Reading a nanobody's interface with a Pontibacter N-acetyltransferase

Our starting design is a nanobody modelled against strands and loops of an N-acetyltransferase from Pontibacter. Every structure and outcome here is computed, and none is measured.

Target: MYSYLLEELSKAIGARLLVQFEYNGSIYVVEPHLVGHNHNHQDCLCAWLAERLKGADEKNRWHCFMLSDIRNLKLLDKRFSQHRPGYDPYDNSMSRIYYRI

Starting binder: QVQLVESGGGLVQPGRSLRLSCAASGYDISDDLMAWYRQAPGKQRELVASILSDGDANYADSVKGRFTISRDNGKNTVYLQMNSLKPEDTAVYYCNVPSTNYWGQGTQVTVSS

Backbone model:
Amino acid sequence: MYSYLLEELSKAIGARLLVQFEYNGSIYVVEPHLVGHNHNHQDCLCAWLAERLKGADEKNRWHCFMLSDIRNLKLLDKRFSQHRPGYDPYDNSMSRIYYRI
Amino acid sequence: QVQLVESGGGLVQPGRSLRLSCAASGYDISDDLMAWYRQAPGKQRELVASILSDGDANYADSVKGRFTISRDNGKNTVYLQMNSLKPEDTAVYYCNVPSTNYWGQGTQVTVSS
């Protein structure tokens, strides 16, 4: 059960902290913007990649991460100050929004 | 072609220090998050330390205060300074560029009396 994962993401979103986690064999450092339940009945984190990925689209660094696949989440001491371009706080891909900035 | 080459491992007594290096070629690491992992025999590979492109570092609890990750972008190299080594630190240490998911071959660190 990932109830404490939701609690930690709530803290990070509220405090605008970067988070680090492992996902599908790699690590990511992201700006967490929104956690919700999508229409495919999956809980997910919508976040902006804080570090550029080689070959990734430089303009669109939004990624969705399934909470069930997030491991070893760590809240970092680094903050972000502004939501990123393309952030939709009323994201219609979600049937329910749990937390958002 | 991207290549990561770890070096600096060895056999040392408890309480001693080692400095690992990870030299990248074929890829400029200046804008990337970099990571050190380790894998002990019979255990899963674990994240040891990571360093953001701006130099901010993060550590596993088991090494915090003893290990220091650093980077020298001019040399396209990442380092892991390992102080106060313990037998539990015995592992193969791997450098990783998470954005490309490329790994080096690893360098063995053995801490034994």

Numbering runs sequentially along each chain, without an antibody scheme. The binder's L33, L47, L52 and P98 cover a hydrophobic patch formed by target I27 and V29. Around it, binder S50 and S53 hydrogen-bond to target Q20 and E51, and binder D54 forms a salt bridge with target K78. Each round mutates the running best, initially this design.

Q: What is the expected affinity change for L to V at position 33, S to K at 50 and D to E at 54? The leucine touches target I27, V29 and E51, the serine Q20, and the aspartate K78.

A: A large decrease. No reliable binding arrangement emerges, and we cannot single out a culprit.

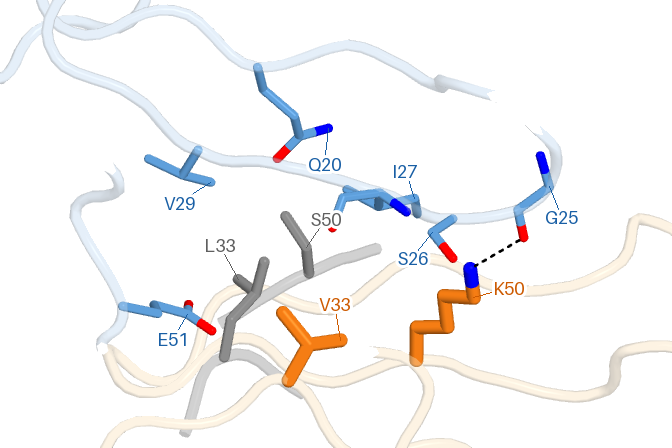
L to V at 33 and S to K at 50 near target Q20, I27 and V29, with old side chains gray, new ones orange and target residues blue. In every panel, a dashed line is a polar contact in that particular model; the description keeps to bonds found in a majority of the models.

Q: Does Y to I at position 27, which has no steady target contact, do anything to predicted binding?

A: Not really. Isoleucine finds no lasting partner either, and we keep tyrosine.

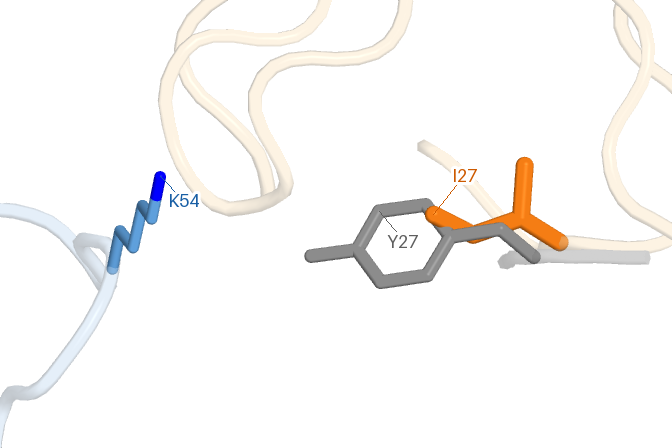
Y to I at 27 near target K54.

Q: Would you expect D to R at position 54, D to S at 56 and P to G at 98 to loosen the hold? Binder D54 pairs with target K78, D56 grazes it, and the proline meets target S26 and I27.

A: Yes, the predicted hold loosens. Both contacts with target K78 vanish and glycine only brushes target I27, although binder S99 gains contacts. Placing arginine near a lysine plausibly contributes.

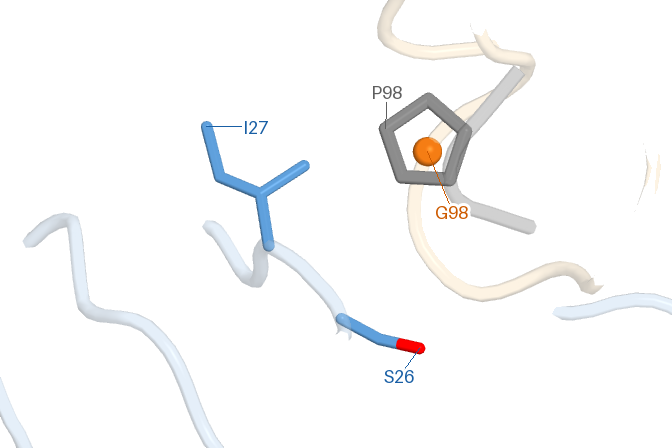
P to G at 98 near target S26 and I27.

Q: What affinity change is expected from Y to W at position 27, L to I at 33 and D to N at 54? The tyrosine lacks a partner, the leucine covers the patch, and the aspartate pairs with target K78.

A: A large drop, with no dependable placement. Altered packing and the lost charge may both matter.

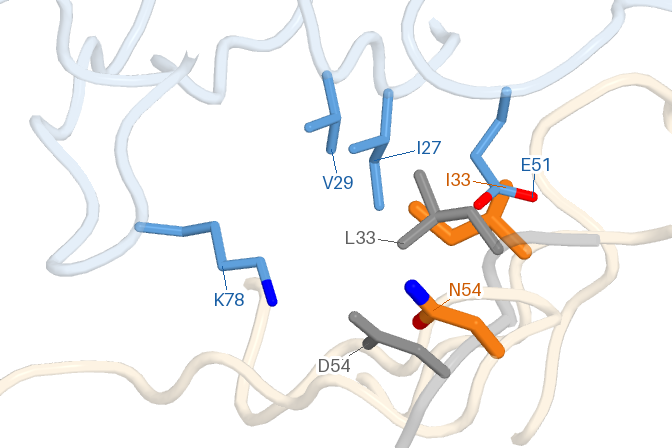
L to I at 33 and D to N at 54 near target I27, V29 and K78.

Q: Do S to D at position 50, L to E at 52 and S to L at 53 affect predicted binding? The first serine bonds to target Q20, the leucine rests on V29 and E51, and the second serine bonds to E51.

A: Yes, they weaken it greatly, leaving no convincing complex. New acids near the patch and target E51 probably fit poorly, and leucine lacks serine's hydroxyl.

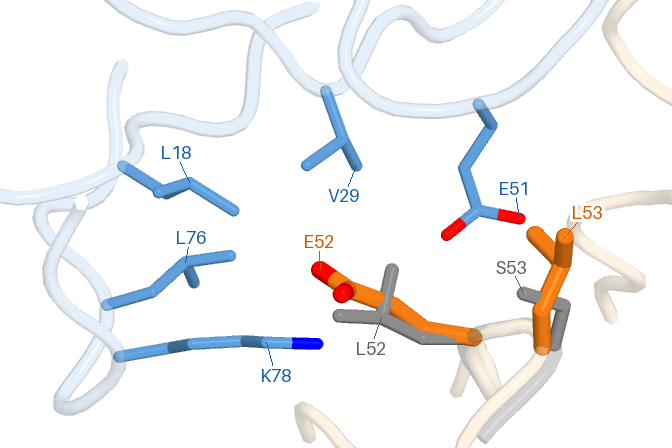
L to E at 52 and S to L at 53, overlaid on the earlier pose near target V29 and E51.

Q: Would you expect L to P at position 33 to loosen the hold? This leucine covers the patch while its backbone bonds to target E51.

A: Yes, the modelled hold loosens sharply, and the binder has no settled position. Proline lacks both leucine's reach and a backbone NH, either of which could matter.

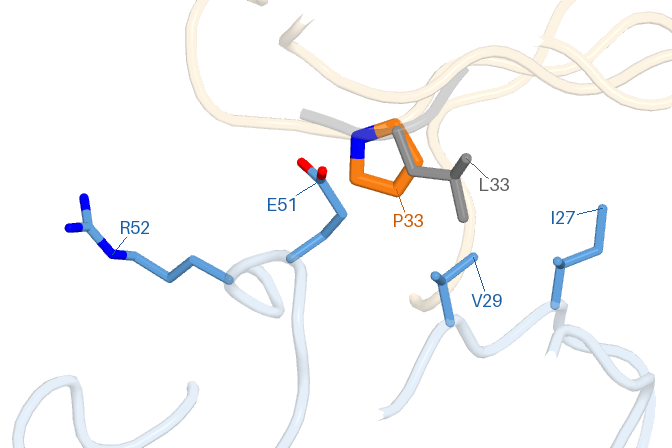
L to P at 33 near target I27, V29 and E51.

Q: What is the expected affinity change for D to E at position 56, N to F at 58 and S to E at 99? The originals respectively graze target K78, touch L76 and touch L53.

A: An increase, giving a new running best. Binder E56 lies against target K78 and F58 against L76, while E99 adds hydrogen bonds to target S26 and Y28. Target K74 trades a bond with binder Y59 for a salt bridge with binder D61. Larger side chains seem to fill out the rim, though no mutation earns individual credit.

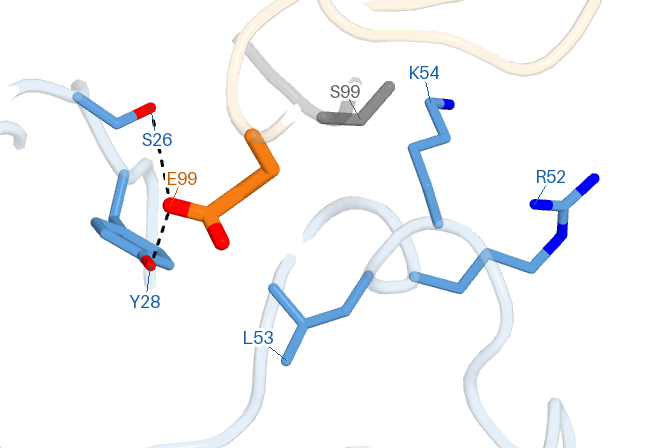
S to E at 99 near target S26, Y28 and L53.

Q: Do L to Y at position 33, V to Y at 97 and T to Y at 100 alter predicted binding? The leucine sits on the patch, the valine has no steady partner, and the threonine touches target K54.

A: Yes, they weaken it severely, and no trustworthy arrangement remains. The rings may crowd the interface.

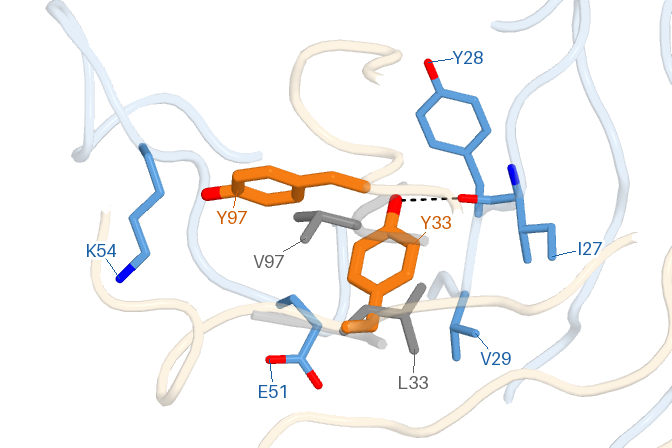
L to Y at 33 and V to Y at 97 near target I27, V29 and K54.

Q: Would you expect Y to T at position 27 to loosen the hold? In the running best, this tyrosine now touches and hydrogen-bonds to target K54.

A: No, the predicted hold tightens, and we carry threonine forward. It keeps both interactions, and binder Y102 joins in against target K54. Perhaps a smaller hydroxyl-bearing residue lets its neighbours close around the lysine.

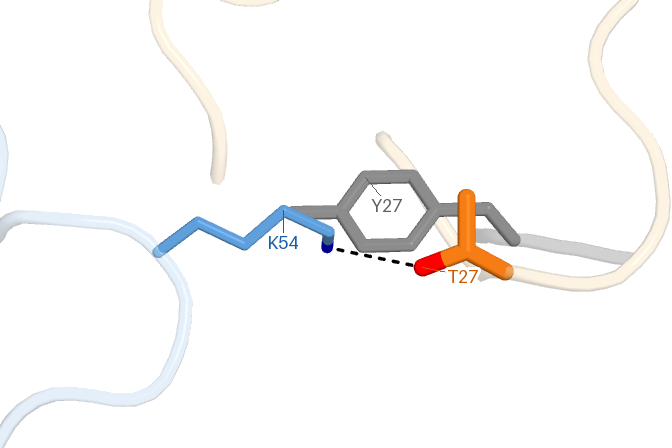
Y to T at 27 near target K54.

Q: What affinity change is expected from P to W at position 98, where proline rests on target I27?

A: A large decrease. Tryptophan reaches widely, including to target Y28, L49, E51 and R52, but binder T27, L33 and E99 each lose an interaction. Its bulk may displace better-fitting neighbours, so added contact need not help.

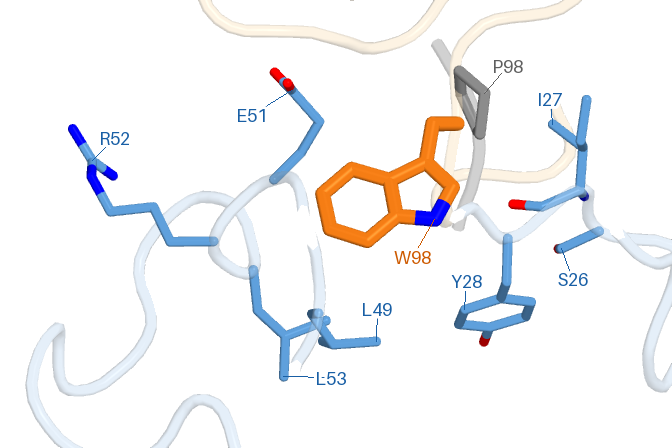
P to W at 98 near target I27, Y28, L49 and E51.

Q: Does S to E at position 50, the hydrogen-bond partner of target Q20, do anything to computed binding?

A: Yes, it weakens it greatly, with no reliable docking. A long, charged side chain probably cannot fit beside the patch.

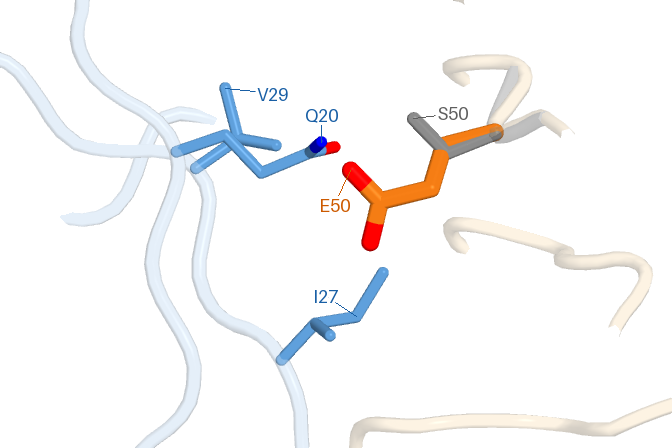
S to E at 50, overlaid on the earlier pose near target Q20, I27 and V29.

Q: Would you expect T to Y at position 27, F to N at 58 and E to S at 99 to loosen the hold? The threonine meets target K54, the phenylalanine L76 and K78, and the glutamate S26, Y28 and L53.

A: Yes, these reversions loosen the predicted hold a great deal. Binder N58 shifts to target Q20, and although binder S99 bonds to target K54's backbone, positions 27, 28 and 32 release that lysine. Dismantling this cluster is a likely cost.

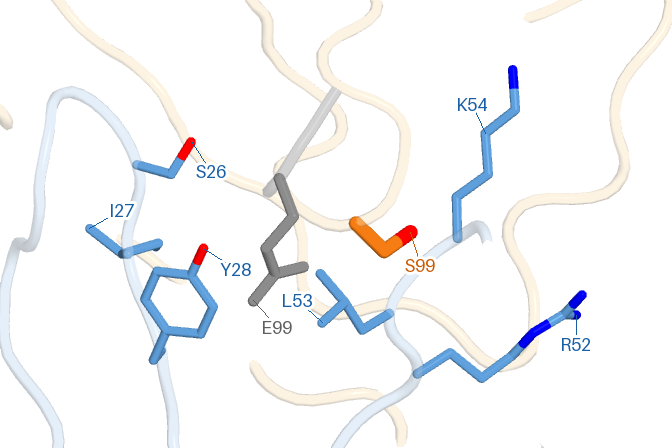
E to S at 99 near target Y28, L53 and K54.

Q: What is the expected affinity change for L to F at position 33, which touches target I27, V29 and E51?

A: A decrease. The ring keeps those partners and adds target Y28, but binder L52 loses its packing and binder K64 its salt bridge to target D77. The extra bulk apparently unseats other contacts.

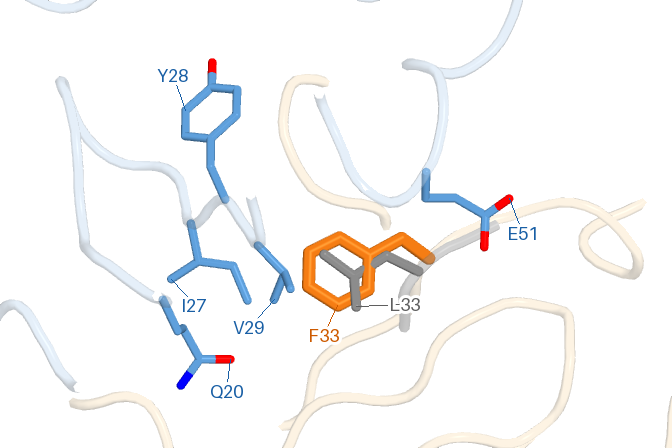
L to F at 33 near target I27, Y28, V29 and E51.

Q: Does L to F at position 52, which lies against target V29 and E51, change predicted binding at all?

A: Yes, it weakens it sharply, and no credible complex forms. Both residues are hydrophobic, so shape is the likely problem.

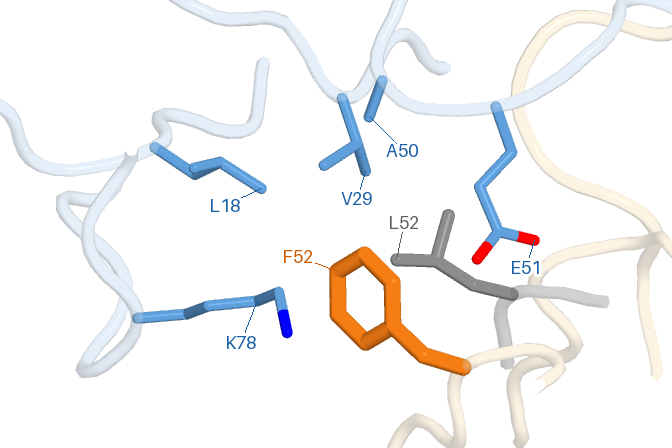
L to F at 52 near target L18, V29 and E51.

Q: Would you expect T to Q at position 27, L to P at 33 and S to F at 50 to loosen the hold? The originals meet target K54, the patch and target Q20, respectively.

A: Yes, the modelled hold is far looser and the placement uncertain. Proline was damaging alone earlier and might suffice here.

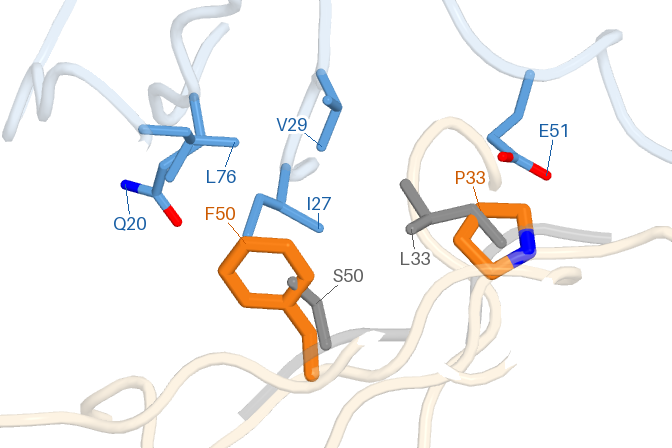
S to F at 50 and L to P at 33 near target Q20, I27 and V29.

Q: What affinity change is expected from D to S at position 28, L to R at 52 and S to P at 53? The aspartate's backbone bonds to target K54, the leucine covers V29 and E51, and the serine bonds to E51.

A: A steep fall, with no clear binding position. Proline cannot donate serine's hydrogen bonds, and arginine may suit the patch poorly.

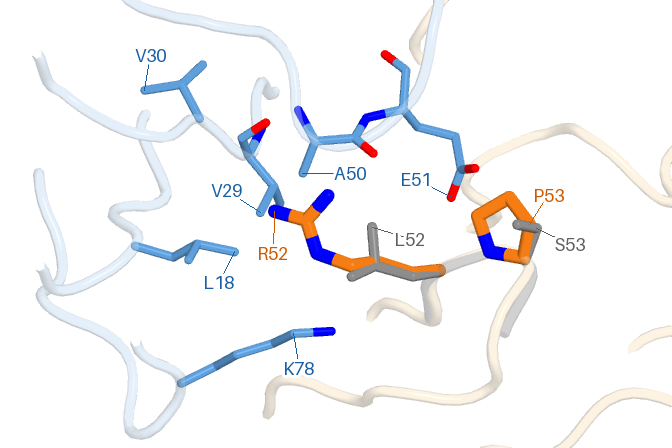
L to R at 52 and S to P at 53, overlaid on the earlier pose near target V29 and E51.

Q: Does L to I at position 33, against target I27, V29 and E51, do anything to predicted binding?

A: Yes, it weakens it. Isoleucine misses target I27, and binder S53 loses its backbone bond to target E51. Branching nearer the backbone seems to spoil the fit, even at equal size.

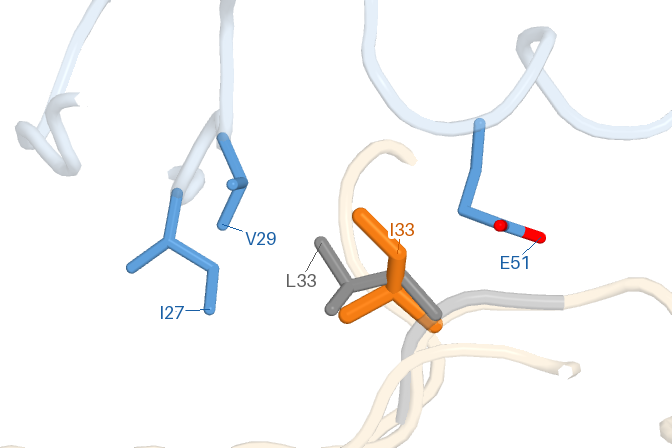
L to I at 33 near target I27, V29 and E51.

Q: Would you expect E to G at position 99 to loosen the hold? The glutamate leans on target Y28 and L53, and its backbone bonds to S26.

A: No, the predicted hold is about unchanged. The packing disappears but the backbone bond survives, suggesting this side chain adds little. The running best retains glutamate.

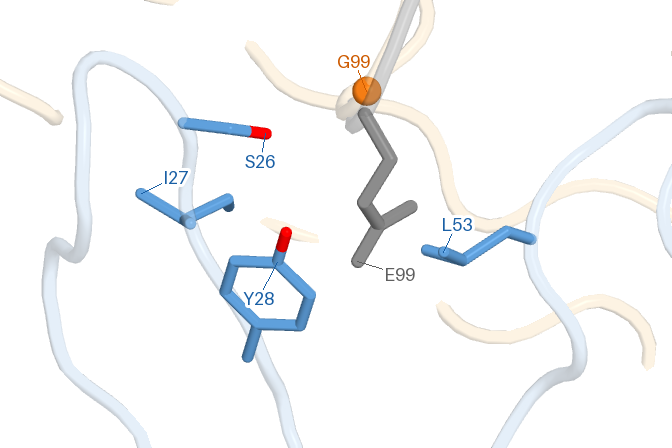
E to G at 99 near target S26, Y28 and L53.

Q: What is the expected affinity change for D to N at position 28, D to S at 31 and E to L at 56? These acids respectively bond to target K54 through the backbone, brush E51 and rest on K78.

A: A large decrease. The local contacts mostly persist and do not explain it. Binder D61 and K64 lose their salt bridges, however, and removing negative charge may reduce attraction to the target's lysines.

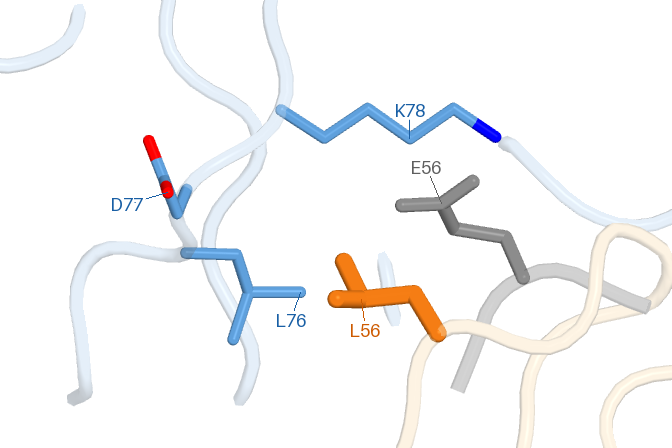
E to L at 56 near target L76, D77 and K78.

The best design overall carries Y to T at position 27, D to E at 56, N to F at 58 and S to E at 99. It is predicted to bind far better than the start, with moderate confidence in its modelled interface.

Final binder: QVQLVESGGGLVQPGRSLRLSCAASGTDISDDLMAWYRQAPGKQRELVASILSDGEAFYADSVKGRFTISRDNGKNTVYLQMNSLKPEDTAVYYCNVPETNYWGQGTQVTVSS

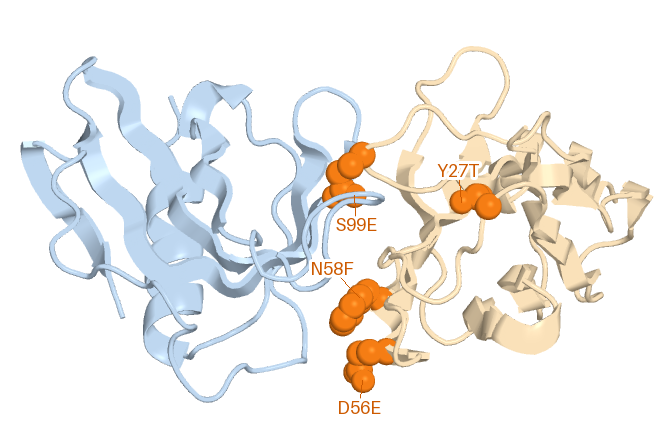
The final complex, with the target pale blue, the binder pale orange and side chains that differ from the start as orange spheres.

So what does this target want? At the centre, the predictions favor leucines at binder positions 33 and 52 and proline at 98 over target I27 and V29, flanked by small serines at 50 and 53 bonding to target Q20 and E51.

At the rim, they favor threonine at binder position 27, surrounding target K54 together with binder D28, D32, T100 and Y102. Less directly, they support acids at 54 and 56 beside target K78, phenylalanine at 58 on target L76, and salt bridges from binder D61 and K64 to target K74 and D77. Position 99 appears to need mainly its backbone. The predictions argue against reshaping the central leucines, adding bulky rings or charges over the patch, and stripping acids from the rim.